Q: The target is an archaeal transcription regulator AsnC/Lrp ligand binding domain-containing protein.

Target sequence: MPLAFLLLNVKPGKEEDVLKALAEIKEVKEAHRVYGVYDTLVKVQADTMENLKSILNNRVKRIENITSVVSLIVTSG

Starting nanobody binder, numbered sequentially along the chain: QVQLQESGGGLVQAGGSLRLSCAASGSIGREDAMGWYRQAPGKQREFVAISIGGIDLYAGSVKGRFTISRDNAKNTVYLQMNSLEPEDTAVYYCNVYRGDDEYWGQGTQVTVSA

Folding the sequences together gives this model.
């Protein structure tokens, strides 16, 4: 299954709201508050690359209070 | 396929340190995503740290105490664990993401006594 990691920064104080919104997306398999240059790590898996990109662009990126997103798509070489 | 072998676990007093190693078979040491999870008895496996795309990220419970690092020439990821607390007692697993697949080691036991 196509897999991506999303590295998010979230508006201070809104981290739990973002985690709750992520939990409503079935393709989000893990979501963690983390420490480093990003504050949220998300693991997303979908059945096709097209669906993966749709989840990223139409669901995750539309969640309020996300201030930046880096998508790292893990693909077969 | 990838085979992962953790080592470096053991018994340590609170406040002590351990360094875990995870050696990967094959050419996986160039993978961008390698991480550590842990599982205490009766609990679900929890995220500890990940190294991905040159970025290291940590769970809040280990911030400032644990450091992930990697040696790509040896296909090995490390977890330096300092200021250990009894709550860090768990089986520690390394994992690697390659292609669409997720590979896991067998785990190494870390026990922190009060």
């Amino acid at each position: 299954m196509p897999l991506a990691f999303l590295l998010l920064n979230v508006k201070p104080g809104k981290e739990e709201d973002v985690l709750k919104a992520l939990a409503e997306i079935k393709e989000v398999k893990e979501a963690h508050r983390v420490y480093g240059v990003y504050d949220t790590l998300v693991k997303v898996q979908a059945d096709t690359m097209e669906n993966l990109k749709s989840i990223l662009n139409n669901r995750v990126k539309r969640i309020e209070n996300i201030t930046s997103v880096v998508s790292l798509i893990v693909t077969s070489g | 396929q990838v085979q992962l072998q953790e080592s470096g676990g053991g018994l340590v007093q609170a406040g002590g340190s351990l360094r875990l190693s995870c050696a990967a078979s094959g050419s996986i040491g160039r993978e961008d995503a390698m991480g550590w999870y842990r599982q205490a008895p009766g609990k679900q496996r929890e995220f500890v740290a990940i190294s991905i795309g040159g970025i290291d990220l940590y769970a809040g419970s280990v911030k400032g105490r644990f450091t992930i690092s990697r040696d790509n020439a040896k296909n090995t990821v490390y977890l330096q664990m300092n200021s250990l607390e009894p709550e860090d007692t768990a089986v520690y697993y390394c994992n690697v993401y390659r292609g669409d697949d997720e590979y896991w080691g067998q785990g190494t036991q870390v026990t922190v006594s009060a």

A: All structures and binding effects here are computed predictions that would need to be checked by experiment.

Q: The first trial changes binder Ile55 to Val and Tyr58 to Ala, both in the CDR2 loop. What happens?

A: Predicted binding is stronger, so this becomes the reference, the best design so far and the base for further changes. Val55 gives up target Val37 but still rests against Leu7 and Tyr38. Ala58 packs against target Tyr35 and keeps their backbone hydrogen bond, while binder Gly60 gains one with target Arg33. Smaller side chains may let the backbones fit together better, though neither change can take the credit alone.

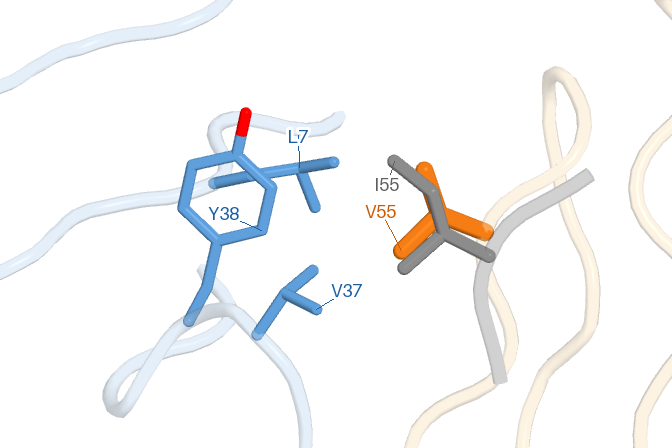
Ile55 to Val near target Leu7, Val37 and Tyr38, with the old side chain gray, the new one orange and target residues blue. Each close-up shows one of several predicted models, with close polar atoms joined by dashes; the description keeps to bonds found in a majority of the models.

Q: What about Ile52 to Arg in CDR2, with Arg98 to Leu in CDR3?

A: The pair is strongly disfavored by the calculation. Ile52 lies against target Phe5 and Leu72, whereas arginine keeps only Leu72. Binder Arg98 only grazes target Val74, and leucine finds no lasting partner. Putting a charge on a hydrophobic patch is a plausible cause.

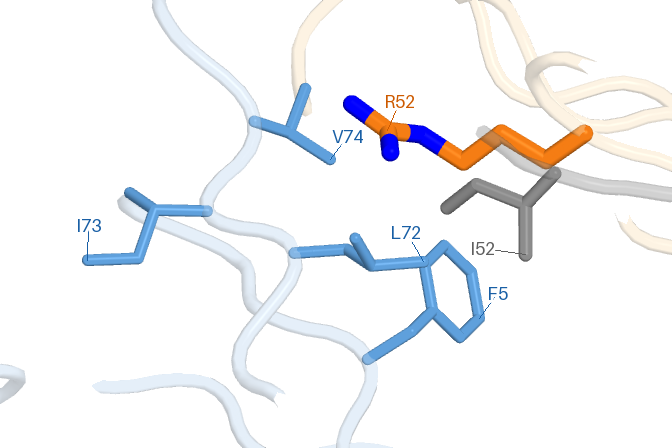
Ile52 to Arg, with target Phe5, Leu72, Ile73 and Val74.

Q: And Leu57 to Phe in CDR2, with Arg98 to Tyr?

A: This variant is predicted to bind more weakly. Position 57 trades target Val34 for Leu7 and Tyr38, which binder Val55 loses, and binder Ile50 leaves target Leu41. Tyr98 reaches target Ser76, and binder Asp100 gains a backbone hydrogen bond with target Met1. The ring at 57 may displace its neighbors at a cost these gains cannot repay.

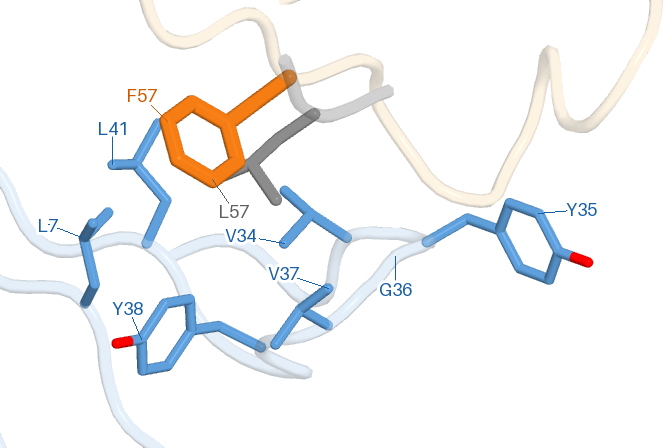
Leu57 to Phe among target residues including Leu7, Val34, Tyr38 and Leu41.

Q: How do Glu31 to Asp in CDR1 and Asp100 to Glu in CDR3 fare?

A: Predicted binding is about the same, and the reference stays. Neither residue at 31 holds a stable contact. Glu100 still touches target Met1, hydrogen bonds to its backbone and reaches Pro2, but these additions bring no clear benefit.

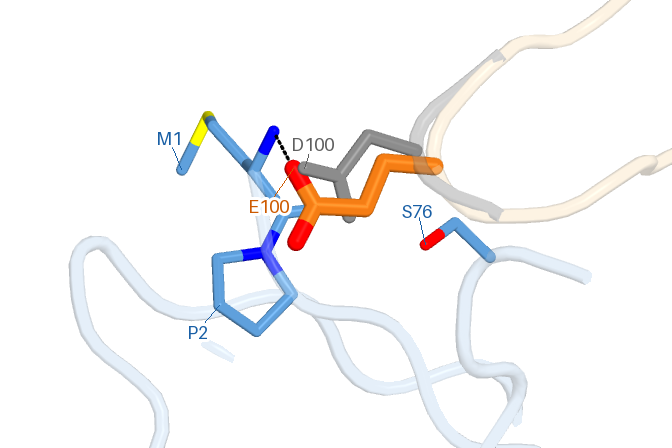
Asp100 to Glu beside target Met1, Pro2 and Ser76.

Q: What comes of Leu57 to Val and Ala59 to Val, both in CDR2?

A: The calculation favors them, and both enter the reference. Val57 keeps leucine's contact with target Val34 and adds Leu7, suggesting that a short, branched side chain fits well between these hydrophobic residues. Position 59 only brushes target Arg33, Val34 and Tyr35 before and after. The contacts point toward Val57, but the trial does not isolate it.

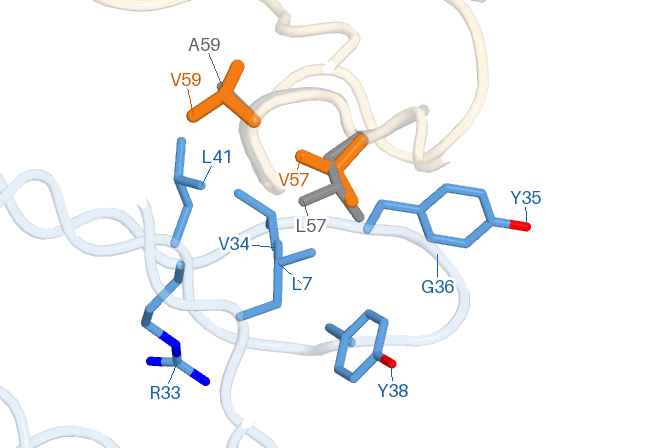
Leu57 to Val and Ala59 to Val, with target residues including Leu7, Arg33, Val34 and Tyr35.

Q: What if Ile52 changes to Tyr, and Gly99 in CDR3 also changes to Tyr?

A: Predicted binding is weaker. Tyr52 keeps target Leu72, adds Ile73 and Val74, and hydrogen bonds to the Ile73 backbone, but it loses Phe5. Tyr99 lies against target Thr75 and Ser76 without glycine's backbone hydrogen bond to Thr75. The new contacts seem to be worth less than those they replace.

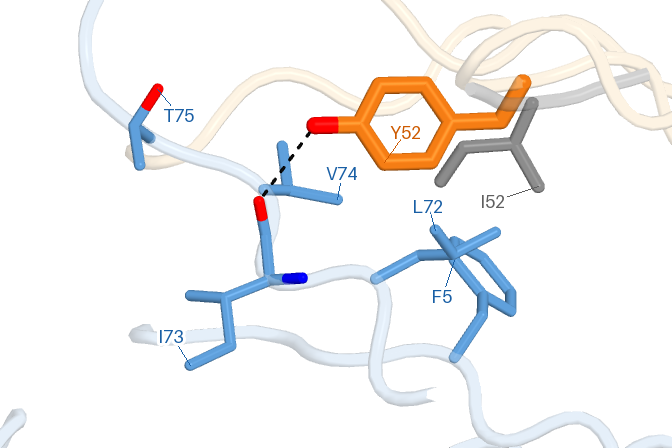
Ile52 to Tyr near target Phe5 and Leu72 through Thr75.

Q: How does Ala33 to Leu in CDR1 do on its own?

A: It is predicted to bind much more weakly. Like alanine, leucine touches target Phe5, and it also reaches Val74. Binder Phe47 gains target Val34, but binder Ile52 loses Phe5. The larger side chain probably crowds a spot where alanine lets its neighbor share the ring.

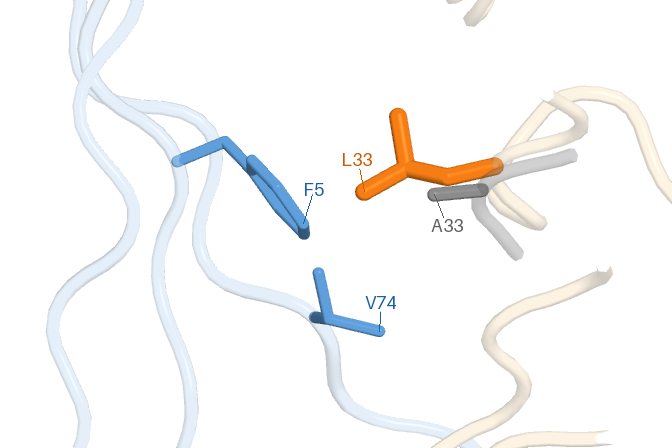
Ala33 to Leu beside target Phe5 and Val74.

Q: What about Ile50 to Val and Val57 to Tyr, both in CDR2?

A: The calculation strongly disfavors them. Val50 retains isoleucine's partners, target Phe5 and Leu41. Tyr57 keeps target Leu7 and Val34 and adds Tyr38, while binder Val55 loses Leu7 and Tyr38. Binder Asp100 gains a backbone hydrogen bond with target Met1. This echoes Phe57 and suggests that a ring here pushes Val55 aside, though Val50 may contribute.

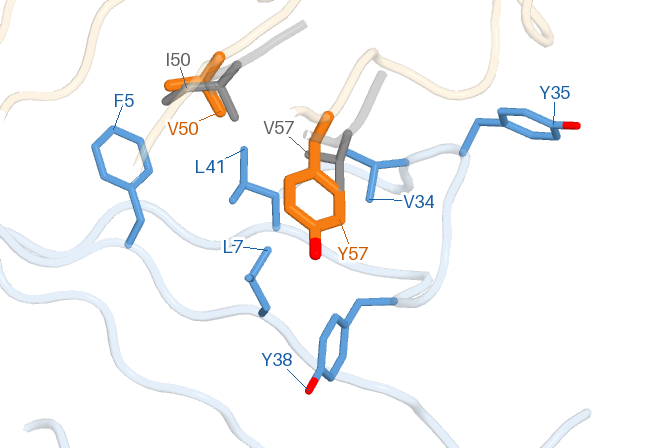
Val57 to Tyr and Ile50 to Val, with target residues including Phe5, Leu7, Tyr38 and Leu41.

Q: And Ala58 to Phe with Val59 to Tyr?

A: Predicted binding is far weaker. Phe58 meets target Leu7 but loses the backbone hydrogen bond with Tyr35, while position 59 still only skims the surface. Binder Ile50 leaves target Leu41, binder Val55 leaves target Leu7 and Tyr38, and binder Glu102 comes near the similarly charged target Glu30. The added bulk appears to shift how the binder sits.

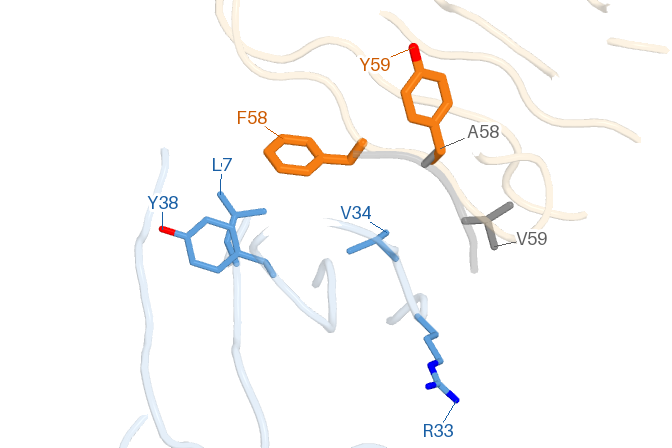
Ala58 to Phe and Val59 to Tyr near target Leu7, Arg33, Val34 and Tyr38.

Q: What do Ile52 to Val and Ala58 to Pro do?

A: Predicted binding is essentially unchanged, so neither is kept. Val52 preserves the contacts with target Phe5 and Leu72. Pro58 nestles against target Tyr35 and maintains their backbone hydrogen bond. Compact, nonpolar replacements seem tolerated at both positions.

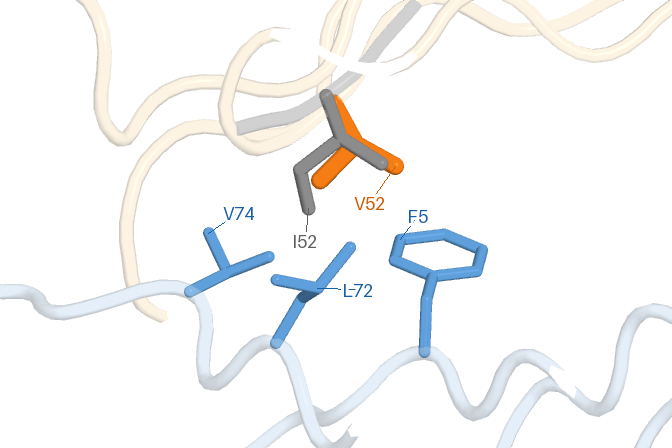
Ile52 to Val with target Phe5, Leu72 and Val74.

Q: How about Glu31 to Gln with Gly99 to Ser?

A: The calculation shows no clear preference, and the reference stands. In this reference, binder Glu31 hydrogen bonds to target Thr75, as does the backbone of binder Gly99. Gln31 and Ser99 make only glancing contact, so those bonds appear dispensable here.

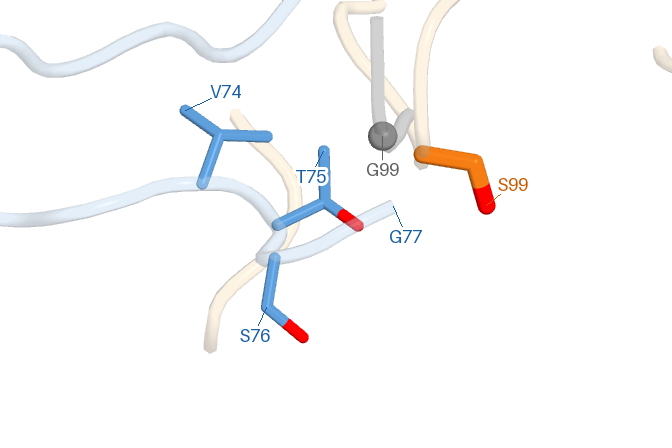
Gly99 to Ser alongside target Val74 through Gly77.

Q: What happens with Asp100 to Trp alone?

A: The design is predicted to bind more tightly and becomes the reference. Aspartate touches only target Met1, hydrogen bonding to its backbone. Tryptophan spreads across target Met1, Pro2, Met49, Val74, Thr75 and Ser76, and hydrogen bonds to the Val74 backbone. Its broad ring probably buries the partly nonpolar surface where the target's chain ends meet, outweighing the loss of packing between binder Tyr97 and target Lys43.

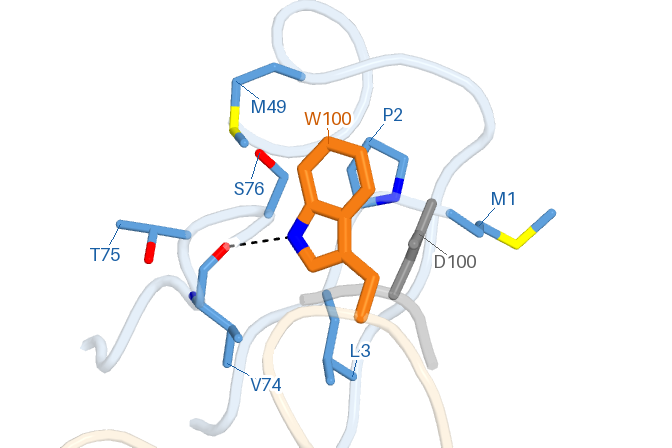
Asp100 to Trp among target residues including Met1, Pro2, Met49 and Val74 through Ser76.

Q: And Ile52 to Glu, with Tyr97 to Pro in CDR3?

A: This pair is heavily disfavored by the calculation. No reliable bound arrangement emerges, so the new contacts are unknown. In the reference, Ile52 covers target Phe5 and Leu72, while Tyr97 lies on target Leu3 and Phe5 and hydrogen bonds to Lys43. Adding a charge, removing the aromatic ring or constraining the backbone could each disrupt this patch.

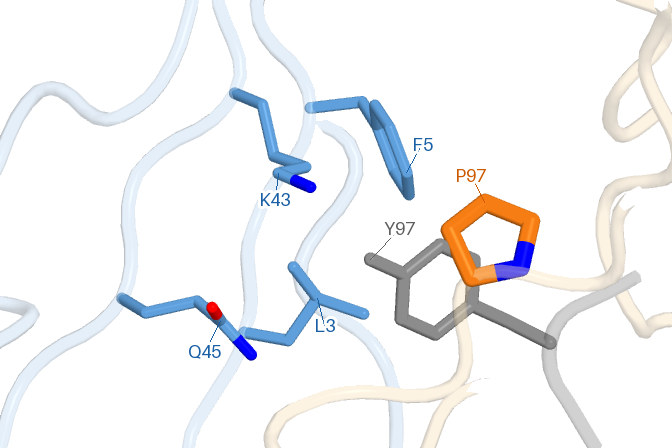
Tyr97 to Pro, overlaid on the reference pose, with target Leu3, Phe5, Lys43 and Gln45.

Q: What follows from Ala58 to Gly and Gly99 to Ala?

A: Predicted binding is much weaker, and the contacts do not explain why. Gly58 keeps the backbone hydrogen bond with target Tyr35, position 99 stays in faint contact with the target's tail, and binder Tyr97 regains its packing against target Lys43. Altered loop flexibility is one possibility, since both changes involve glycine.

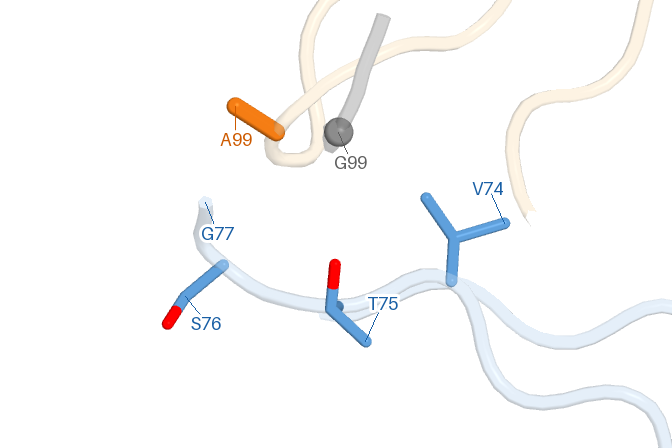
Gly99 to Ala near target Val74 through Gly77.

Q: What about Ala58 to Trp and Gly99 to Asp?

A: The variant is predicted to bind far more weakly. Trp58 keeps the bond to target Tyr35 and leans on Tyr35 and Gly36. Where glycine makes little contact, Asp99 hydrogen bonds to the backbones of target Thr75 and Gly77. Despite further gains elsewhere, binder Val57 loses target Leu7, and binder Gly60 and Tyr97 lose their hydrogen bonds to target Arg33 and Lys43, respectively. The local gains may come at the expense of the wider fit.

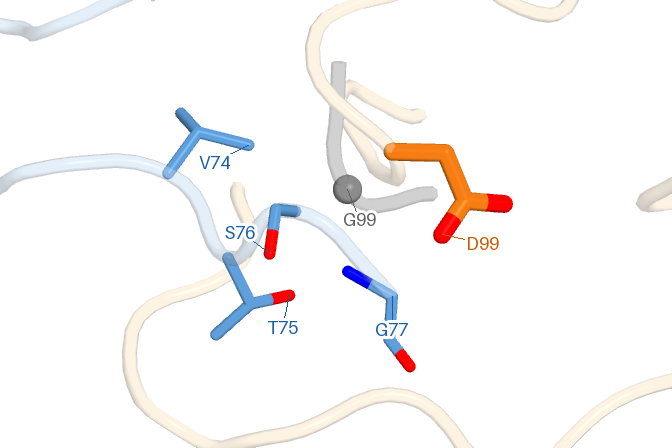
Gly99 to Asp with target Val74, Thr75, Ser76 and Gly77.

Q: How do Val57 to Leu and Trp100 to Ser compare with the reference?

A: They are disfavored by the calculation. Leu57 keeps target Val34 but exchanges Leu7 for Gly36. Ser100 hardly reaches the surface that tryptophan covers and lacks its hydrogen bond to target Val74. Either loss could matter.

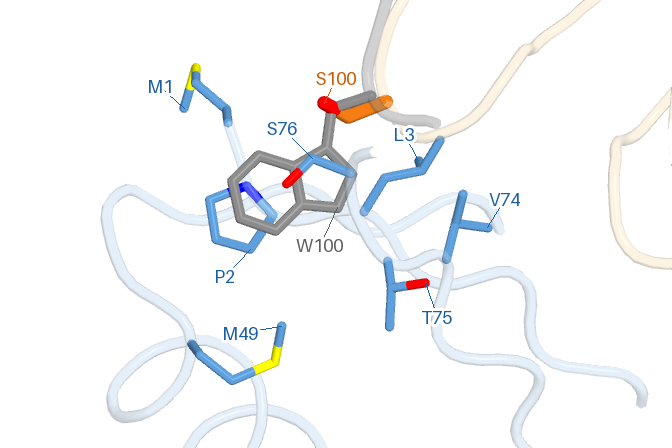
Trp100 to Ser among target residues including Met1, Pro2, Met49 and Val74.

Q: Which design is best overall?

A: It carries Ile55 to Val, Leu57 to Val, Tyr58 to Ala, Ala59 to Val and Asp100 to Trp. Its predicted binding is far stronger than that of the starting nanobody, and its interface is modelled with confidence.

Final sequence: QVQLQESGGGLVQAGGSLRLSCAASGSIGREDAMGWYRQAPGKQREFVAISIGGVDVAVGSVKGRFTISRDNAKNTVYLQMNSLEPEDTAVYYCNVYRGWDEYWGQGTQVTVSA

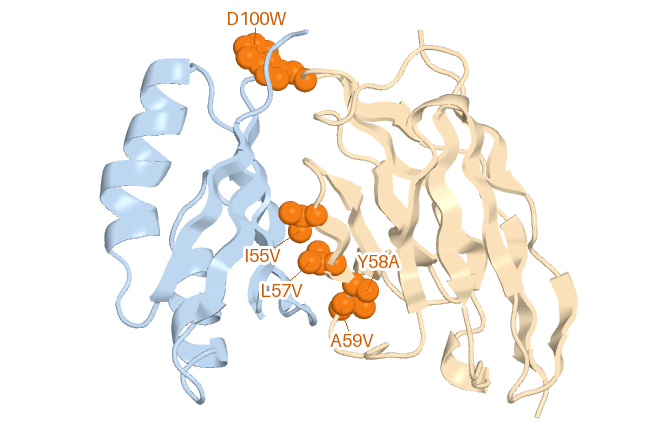
The whole final complex, with the target pale blue, the binder pale orange and side chains that differ from the start as orange spheres.

Q: So what does this target want from a binder?

A: The predictions favor compact, nonpolar side chains against the target's hydrophobic strands. Binder Ala33, Ile50 and Ile52 gather around target Phe5, joined by the ring of Tyr97, and valine appears acceptable at 52. Binder Val55 and Val57 share target Leu7. Alanine or proline suits binder position 58, and in the best design the backbones of Ala58 and Gly60 bond to target Tyr35 and Arg33. From the framework, Tyr37 hydrogen bonds to target Glu30, Phe47 rests on target His32 and Leu41, and Lys63 lies against target Tyr35. Bulk is favored at binder position 100, where tryptophan bridges the target's chain ends.

The calculation disfavors leucine at binder position 33. It also disfavors designs with a charge or ring at 52, a ring at 57, an aromatic residue or glycine at 58, or proline at 97, and Gly99 is the safer choice beside Trp100. Those cautions come from paired changes, so each position's share remains uncertain.